Scientist: The target is enhancer of rudimentary homolog from Monodopsidaceae: MASRHTILLVQPTRAASSRTFFDFPTVYEAMDEVVKMYEKQLKQLNPSIPHITYDITHLLRFVDDLVDLSALVFDPRTKQYSPHSKEWVKSKIYENLKQQAGGGR

The starting binder is: DELERFLEEIAKINRKLARVIRRIFEASKIPPDWKVIGSIFYYLAKRGPNGAKLLELFEEFRRRQ

Predicted structure:
């Protein structure tokens, strides 16, 4: 599968100044960044915990609480970036976590 | 050349945007192409208070291409 450069568009809070974006070589790395954002929040709330554990439903709630989240993914056929919704991002996070847990099953 | 000058001007207004565009072509192995820039620029420029100025600058460079 060809690499699909991905740009995450994020607005964590209602403040317009909170809007930001990040880019990644692949969709999987972009989705992993969303997970890392949640893990960082958990670590900040529980700084003495050496290994963070969480339920997928808690992660997806974190994503839902973001004021805005979407992605731009490079399409090599059109040589343009295609936009994807928060719901698309959530489904890709779920797929990514299944791969990590299942070892590619 | 023109892409480098564009990125330098963009960086004066929004350094992060300039870095993303540069990384698109350098790190991702995507060939330099004003169409590729155009497909993201609209979305990214509109997310900040300087969006109109960034769009004007993009159109200026694209015309000269």
């Amino acid at each position: 599968m060809a690499s699909r450069h991905t740009i995450l568009l994020v607005q964590p809070t209602r403040a317009a100044s909170s809007r930001t974006f990040f880019d990644f070589p692949t969709v999987y790395e972009a989705m992993d960044e969303v997970v890392k954002m949640y893990e960082k929040q958990l670590k900040q709330l529980n700084p003495s915990i050496p290994h963070i554990t969480y339920d997928i439903t808690h992660l997806l709630r974190f994503v839902d609480d973001l004021v805005d989240l979407s992605a731009l993914v490079f399409d090599p056929r059109t040589k343009q970036y295609s936009p994807h919704s928060k719901e698309w991002v959530k489904s890709k996070i779920y797929e990514n976590l299944k791969q990590q847990a299942g070892g590619g099953r | 050349d023109e892409l480098e000058r564009f990125l330098e001007e963009i960086a004066k207004i929004n350094r992060k945007l300039a870095r993303v565009i540069r990384r698109i072509f350098e790190a991702s192995k995507i060939p330099p192409d004003w169409k590729v820039i155009g497909s993201i620029f609209y979305y990214l420029a509109k997310r900040g208070p300087n969006g109109a100025k960034l769009l004007e600058l993009f159109e200026e460079f694209r015309r000269r291409q």

Colleague: Nothing here has been measured; the structures and all effects on binding are computed predictions.

Scientist: How is the predicted thermodynamic favourability of binding affected by making L17S, I24V and S39T together in the binder?

Colleague: It is predicted to go down. The smaller S17 only grazes target F21, where leucine packed, and V24 keeps target Y81 but loses H5. S39 lay against target Q80 and Y81 and hydrogen-bonded to the Y81 backbone, whereas T39 makes no lasting contact. All three positions give something up, so none can be singled out.

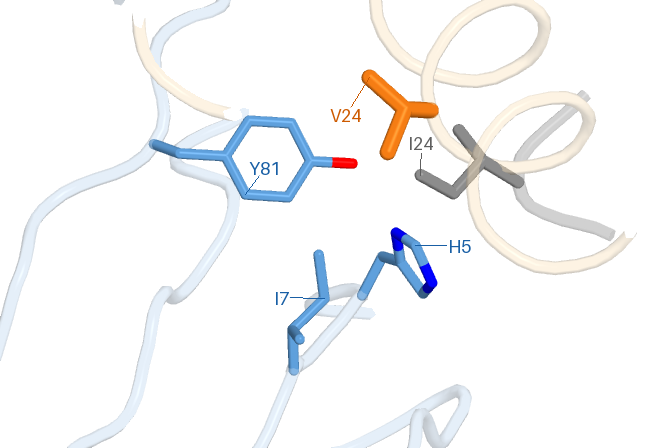
Binder substitution I24V beside target H5, I7 and Y81, with the old side chain gray, the new one orange and target residues blue. Throughout, dashed lines are the polar contacts of just the one model drawn; the text goes by what most predictions agree on, which may be fewer bonds.

Scientist: How would you describe the impact of R23N with S39R?

Colleague: Negligible, going by the prediction. In helix 2, the binder's salt bridge to target D23 becomes a hydrogen bond from N23, which also touches target H5. In helix 3, R39 trades serine's packing and backbone bond for a hydrogen bond to target Q80. The new contacts may offset the old. The starting design remains the running best.

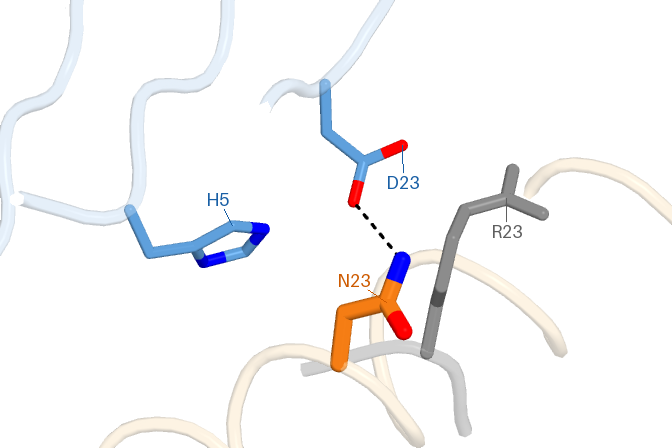
Binder substitution R23N near target H5 and D23.

Scientist: Relative to the running best, would R47H be expected to raise or lower binding?

Colleague: Neither; it is predicted to leave binding about the same. Binder R47, in helix 3, rests on target L9 and forms a salt bridge with D68. Histidine loses the bridge but lies against L9, R19 and T20, which suggests a ring can stand in for the charge pair. It is not kept.

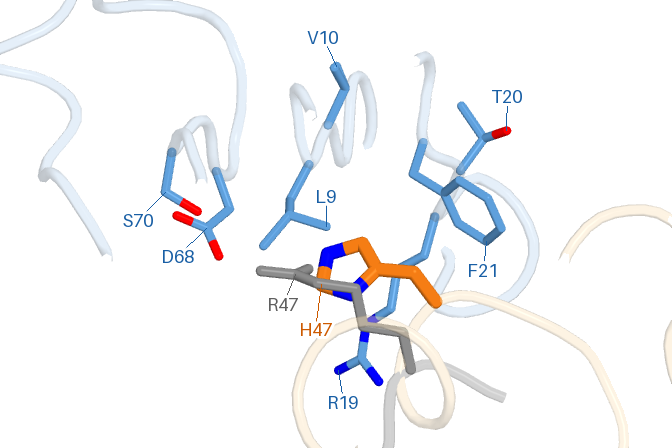
Binder substitution R47H among target L9, R19, T20 and D68.

Scientist: What is your verdict on I30V: a help, a hindrance, or neither?

Colleague: Neither, in the model. This binder loop residue touches target F74 as isoleucine, and valine, a carbon shorter, has no steady hold on the target. That contact appears to contribute little, and I30 stays.

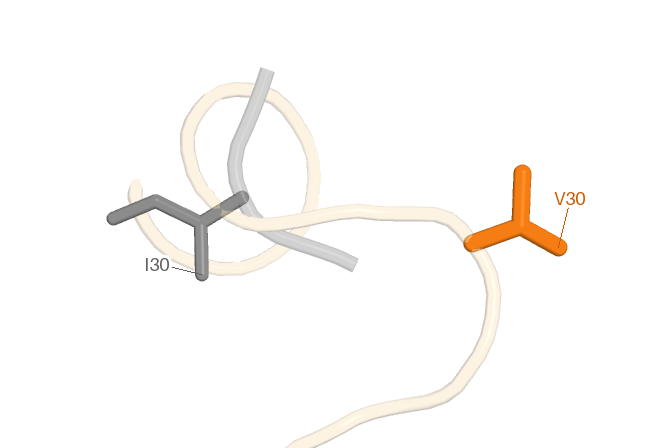
Binder substitution I30V, with the old binder laid onto the new pose and no target residue close enough to draw.

Scientist: What does K16I do to the modelled favourability of binding?

Colleague: It is computed to fall. Binder K16, in helix 2, hydrogen-bonds to target T20 and the backbone of F21, and also packs against F21. Isoleucine touches target R19 and T20, but its side chain cannot make those bonds. Neighbouring contacts reshuffle too, with binder L17 and L44 leaving F21. Losing a polar anchor on the target's strand is the likely cost, so K16 stays.

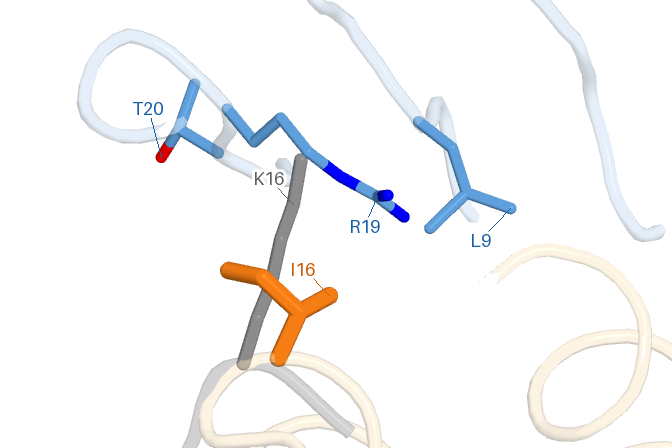
Binder substitution K16I near target L9, R19 and T20, with the old binder laid onto the new pose.

Scientist: And the impact of L44N?

Colleague: Most likely negligible, though the modelled pose shifts. Leucine in helix 3 covers target I7 and F21, while polar asparagine keeps only F21. Binder K16 loses its bond to target T20, but binder R19 gains a salt bridge to target D23 and binder A27 reaches target F74. The rearrangement may compensate. The running best keeps L44.

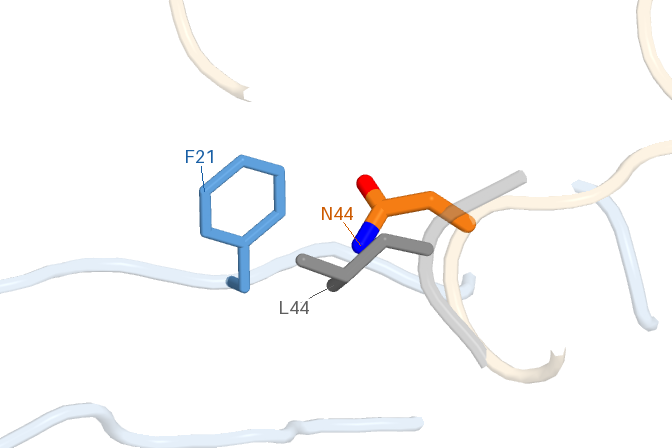
Binder substitution L44N beside target F21, with the old binder laid onto the new pose.

Scientist: Is S28H predicted to raise or lower binding?

Colleague: Raise it, most likely. Binder S28, in helix 2, has no lasting contact with the target. Histidine reaches target H5 and F74 and hydrogen-bonds to Y81, and the backbone of binder K46 gains a bond to target R19. A ring with polar nitrogens seems well suited to this aromatic patch, since it can both pack and bond. This mutant becomes the running best.

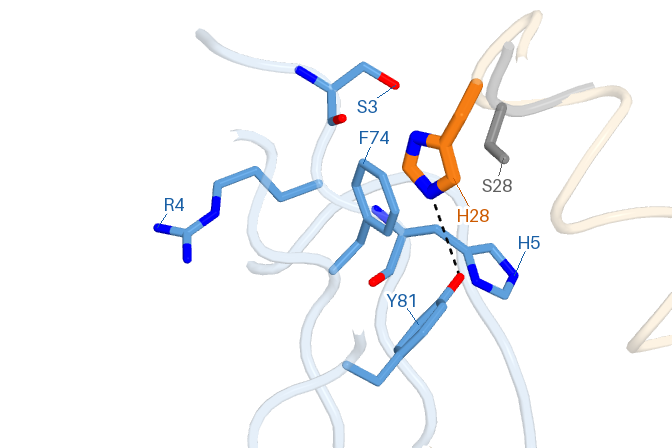
Binder substitution S28H among target R4, H5, F74 and Y81, with the old binder laid onto the new pose.

Scientist: Are K35R, I40A and R47F together a help, a hindrance, or neither?

Colleague: A predicted help. All are in helix 3. F47 gives up the salt bridge to target D68, but lies across L9, V10, R19 and T20, with a backbone hydrogen bond to R19. A40 keeps target Y81 and releases I7 and L72, which binder V20 and L44 respectively pick up. R35 only brushes target Q80, where lysine packed. Better hydrophobic packing is a plausible reason, though no single substitution can take the credit. All three carry forward.

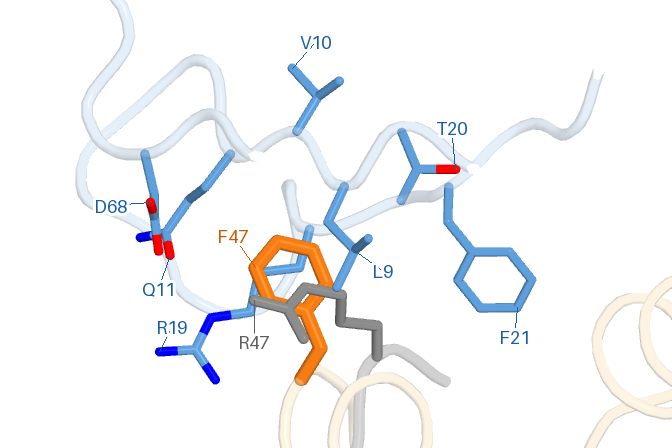
Binder substitution R47F among target L9, V10, R19, T20 and D68.

Scientist: How is the computed favourability of binding affected by S39K?

Colleague: It drops sharply in the prediction, and the model can no longer place the binder reliably. Serine sat against target Q80 and Y81, bonded to the Y81 backbone, and lysine may disrupt that close fit. But arginine was tolerated here alongside R23N in an earlier background, so size or charge alone is not a full explanation. S39 stays.

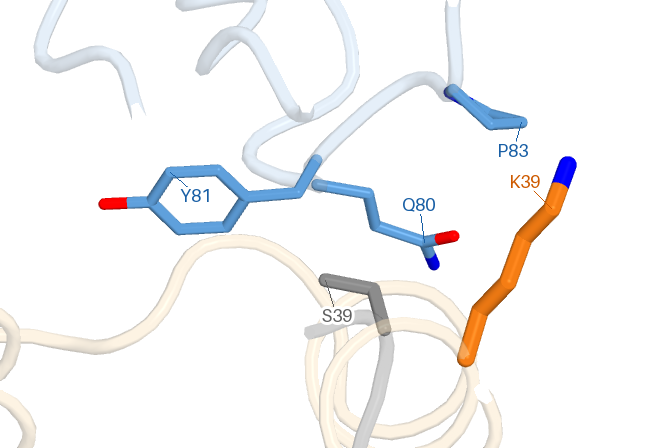
Binder substitution S39K near target Q80, Y81 and P83, with the mutant laid onto the earlier design's pose.

Scientist: How would you describe the impact of D1S with Y43P?

Colleague: Positive, according to the model. Binder position 1 stays off the interface either way. In helix 3, Y43 touched target L72 and P83, and proline keeps only L72. The contacts do not explain the gain, and proline usually strains a helix, so I would draw no general rule. Both substitutions join the running best.

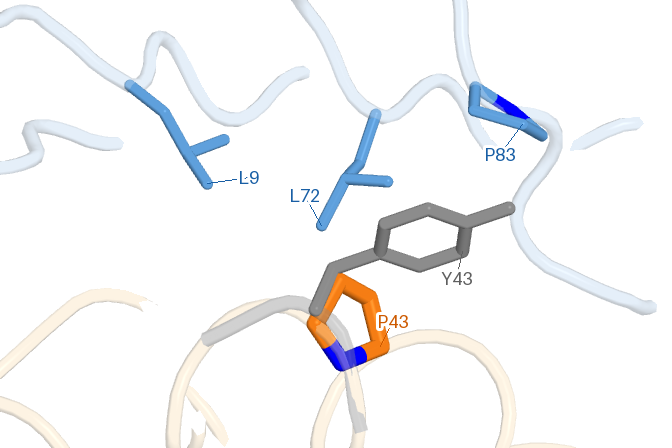
Binder substitution Y43P near target L9, L72 and P83.

Scientist: Would R5E, V20T and L44I together be expected to raise or lower binding?

Colleague: Neither, most likely. Binder position 5, in helix 1, does not engage the target. Threonine, shaped much like valine, keeps position 20 against target I7, F21 and D23 and adds a hydrogen bond to D23. I44 holds target I7 and F21 but loses L9 and L72. Gain and loss may cancel, and none is kept.

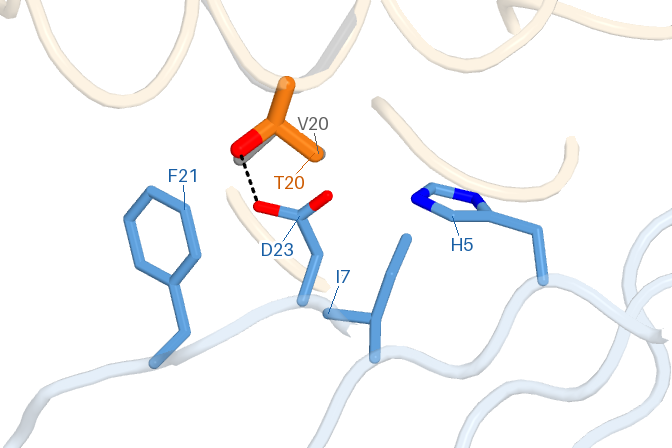
Binder substitution V20T among target H5, I7, F21 and D23.

Scientist: What is your verdict on L44I alone?

Colleague: Neither help nor hindrance, as modelled. Isoleucine loses target L9 but still sits on I7, F21 and L72. This hydrophobic patch seems to accept either branching pattern, and leucine stays.

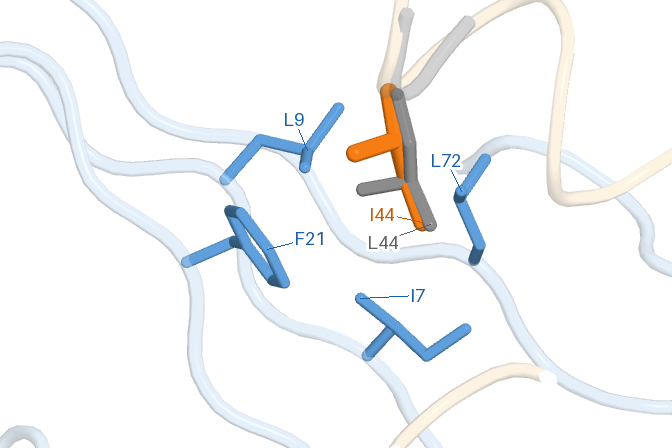
Binder substitution L44I among target I7, L9, F21 and L72.

Scientist: What happens to the modelled favourability of binding with F47L?

Colleague: It is predicted to decline. Leucine still touches target L9 and R19, and adds F21, but loses V10 and the backbone hydrogen bond to R19. Hydrophobicity alone seems insufficient: the broad, flat ring probably fills this site better and positions the binder's backbone for that bond. F47 stays.

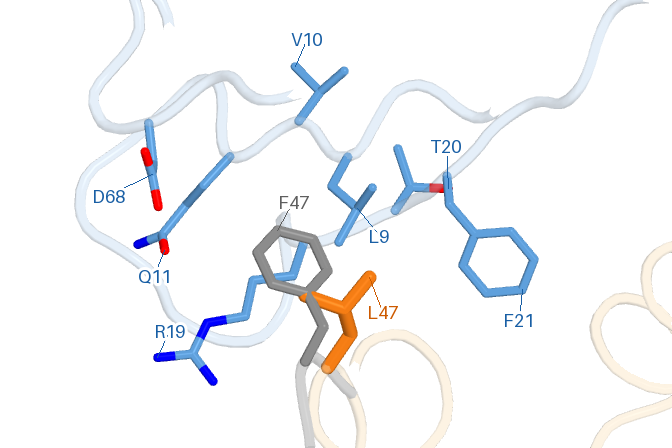
Binder substitution F47L among target L9, V10, R19 and F21.

Scientist: What is the impact of K16R, L17R and H28L together?

Colleague: Strongly negative, the prediction says. R16 preserves lysine's hydrogen bonds, and R17 still touches target F21, though it puts a charge where leucine was. L28 keeps target H5 and F74 but loses R4 and the hydrogen bond to Y81, while binder L44 slips off target L9 and L72. Losing histidine's bond is a reasonable suspect, but the arginines may contribute. The running best stands.

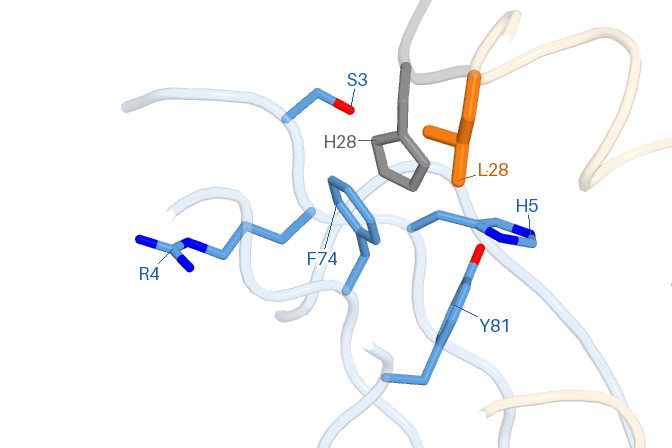
Binder substitution H28L among target R4, H5, F74 and Y81.

Scientist: Would V20T and L44I, without R5E, be predicted to raise or lower binding?

Colleague: They are expected to leave it about where it is. Again T20 in the binder adds a hydrogen bond to target D23, I44 loses target L9 and L72, and binder F47 picks up target Q11. So R5E does not appear to have masked a benefit. The pair is not kept.

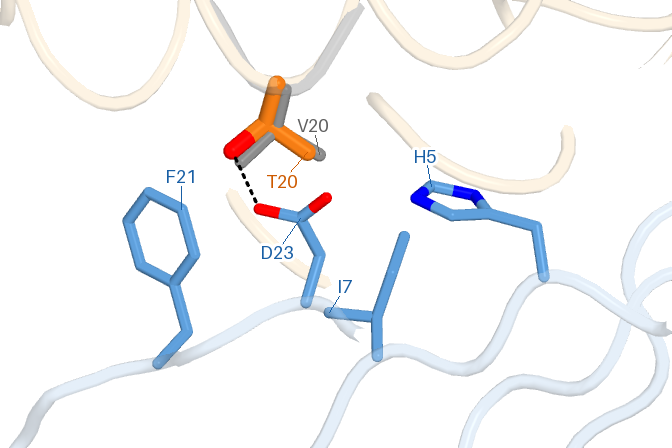
Binder substitution V20T, from the mutant without R5E, near target I7, F21 and D23.

Scientist: Is N50G a help, a hindrance, or neither?

Colleague: A hindrance, in the prediction. Neither residue makes a lasting target contact from this binder loop, so the interface offers no explanation. Glycine might loosen the loop following helix 3, but that is a guess. N50 stays.

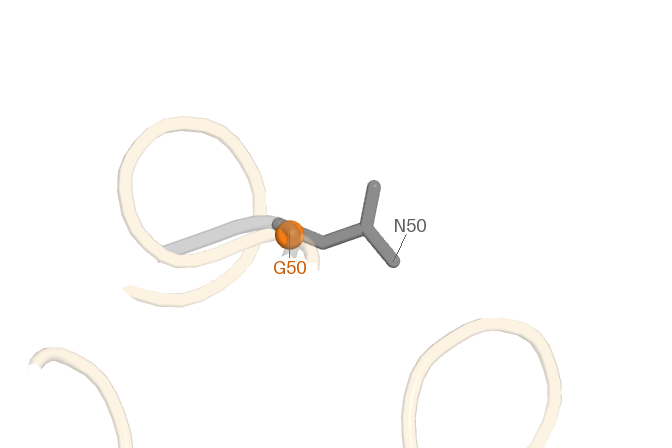
Binder substitution N50G, with no target residue close enough to draw.

Scientist: How is the predicted favourability of binding affected by A27I, L44I and L55I together?

Colleague: It is computed to be about unchanged. I27 touches target H5, as alanine did, I44 loses target L9, and position 55 in helix 4 stays off the interface. Binder H28 also loses target H5, and binder L17 and I30 lose F21 and F74 respectively. The extra bulk at 27 brings no new partner, and none of these is kept.

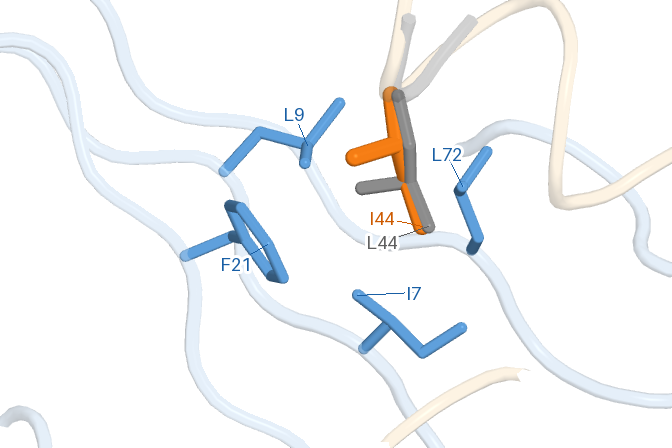
Binder substitution L44I, made with A27I and L55I, near target I7, L9, F21 and L72.

Scientist: How would you describe the impact of R15P with V36I?

Colleague: Negative, most likely. Binder position 15 has no steady target contact, and I36 meets target K79 and Y81 just as valine did. Elsewhere, binder H28 loses target H5 and binder I30 loses F74, but both losses also occurred in the previous mutant without evident cost. Proline may disturb helix 2, or isoleucine may crowd its site; the pair cannot separate these. Neither is kept.

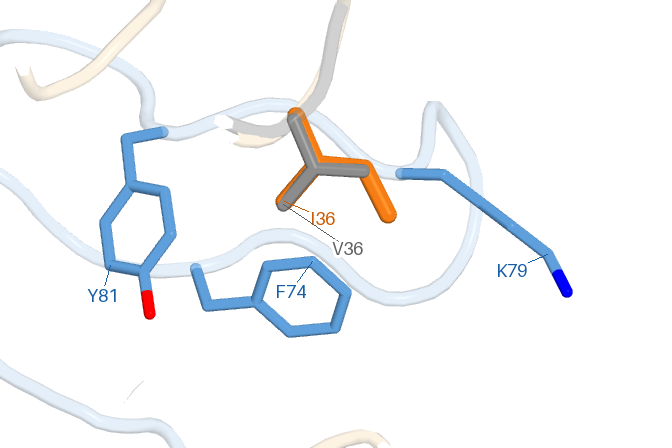
Binder substitution V36I near target F74, K79 and Y81.

Scientist: Which design is best overall?

Colleague: The one carrying D1S, S28H, K35R, I40A, Y43P and R47F. It is predicted to bind far better than the starting design, with a confidently modelled interface: SELERFLEEIAKINRKLARVIRRIFEAHKIPPDWRVIGSAFYPLAKFGPNGAKLLELFEEFRRRQ

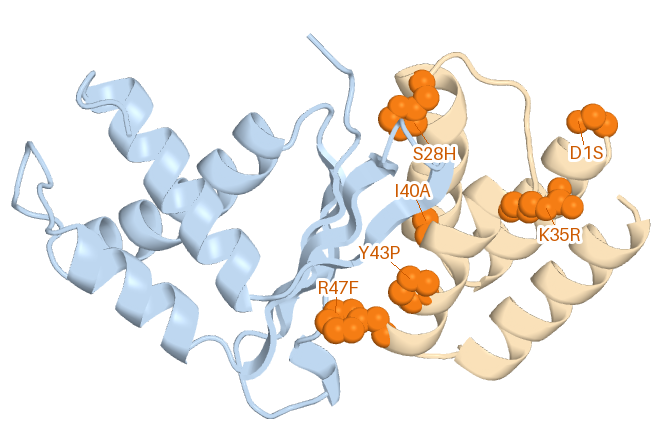
The whole final complex, with the target pale blue, the binder pale orange and side chains that differ from the start as orange spheres.

Scientist: So what does this target want from a binder?

Colleague: The predictions favour helices 2 and 3 covering the target's strands, with binder L17, V20 and L44 against the hydrophobic surface formed by I7, L9, F21 and L72, and binder I24, V36 and A40 against Y81. They favour rings at two positions: histidine at 28, packing on target H5 and F74 and bonding to Y81, and phenylalanine at 47, across target L9, V10 and R19. Polar anchors complete the interface, with binder K16 bonding to target T20 and the F21 backbone, and binder S39 to the Y81 backbone.

There appears to be latitude at binder positions 20, 23, 30 and 44, and the salt bridges to target D23 and D68 look replaceable. The predictions argue against isoleucine at 16, leucine at 47, glycine at 50 and especially lysine at 39. They also disfavour three combinations whose members cannot be blamed separately: L17S with I24V and S39T, R15P with V36I, and, most strongly, K16R with L17R and H28L.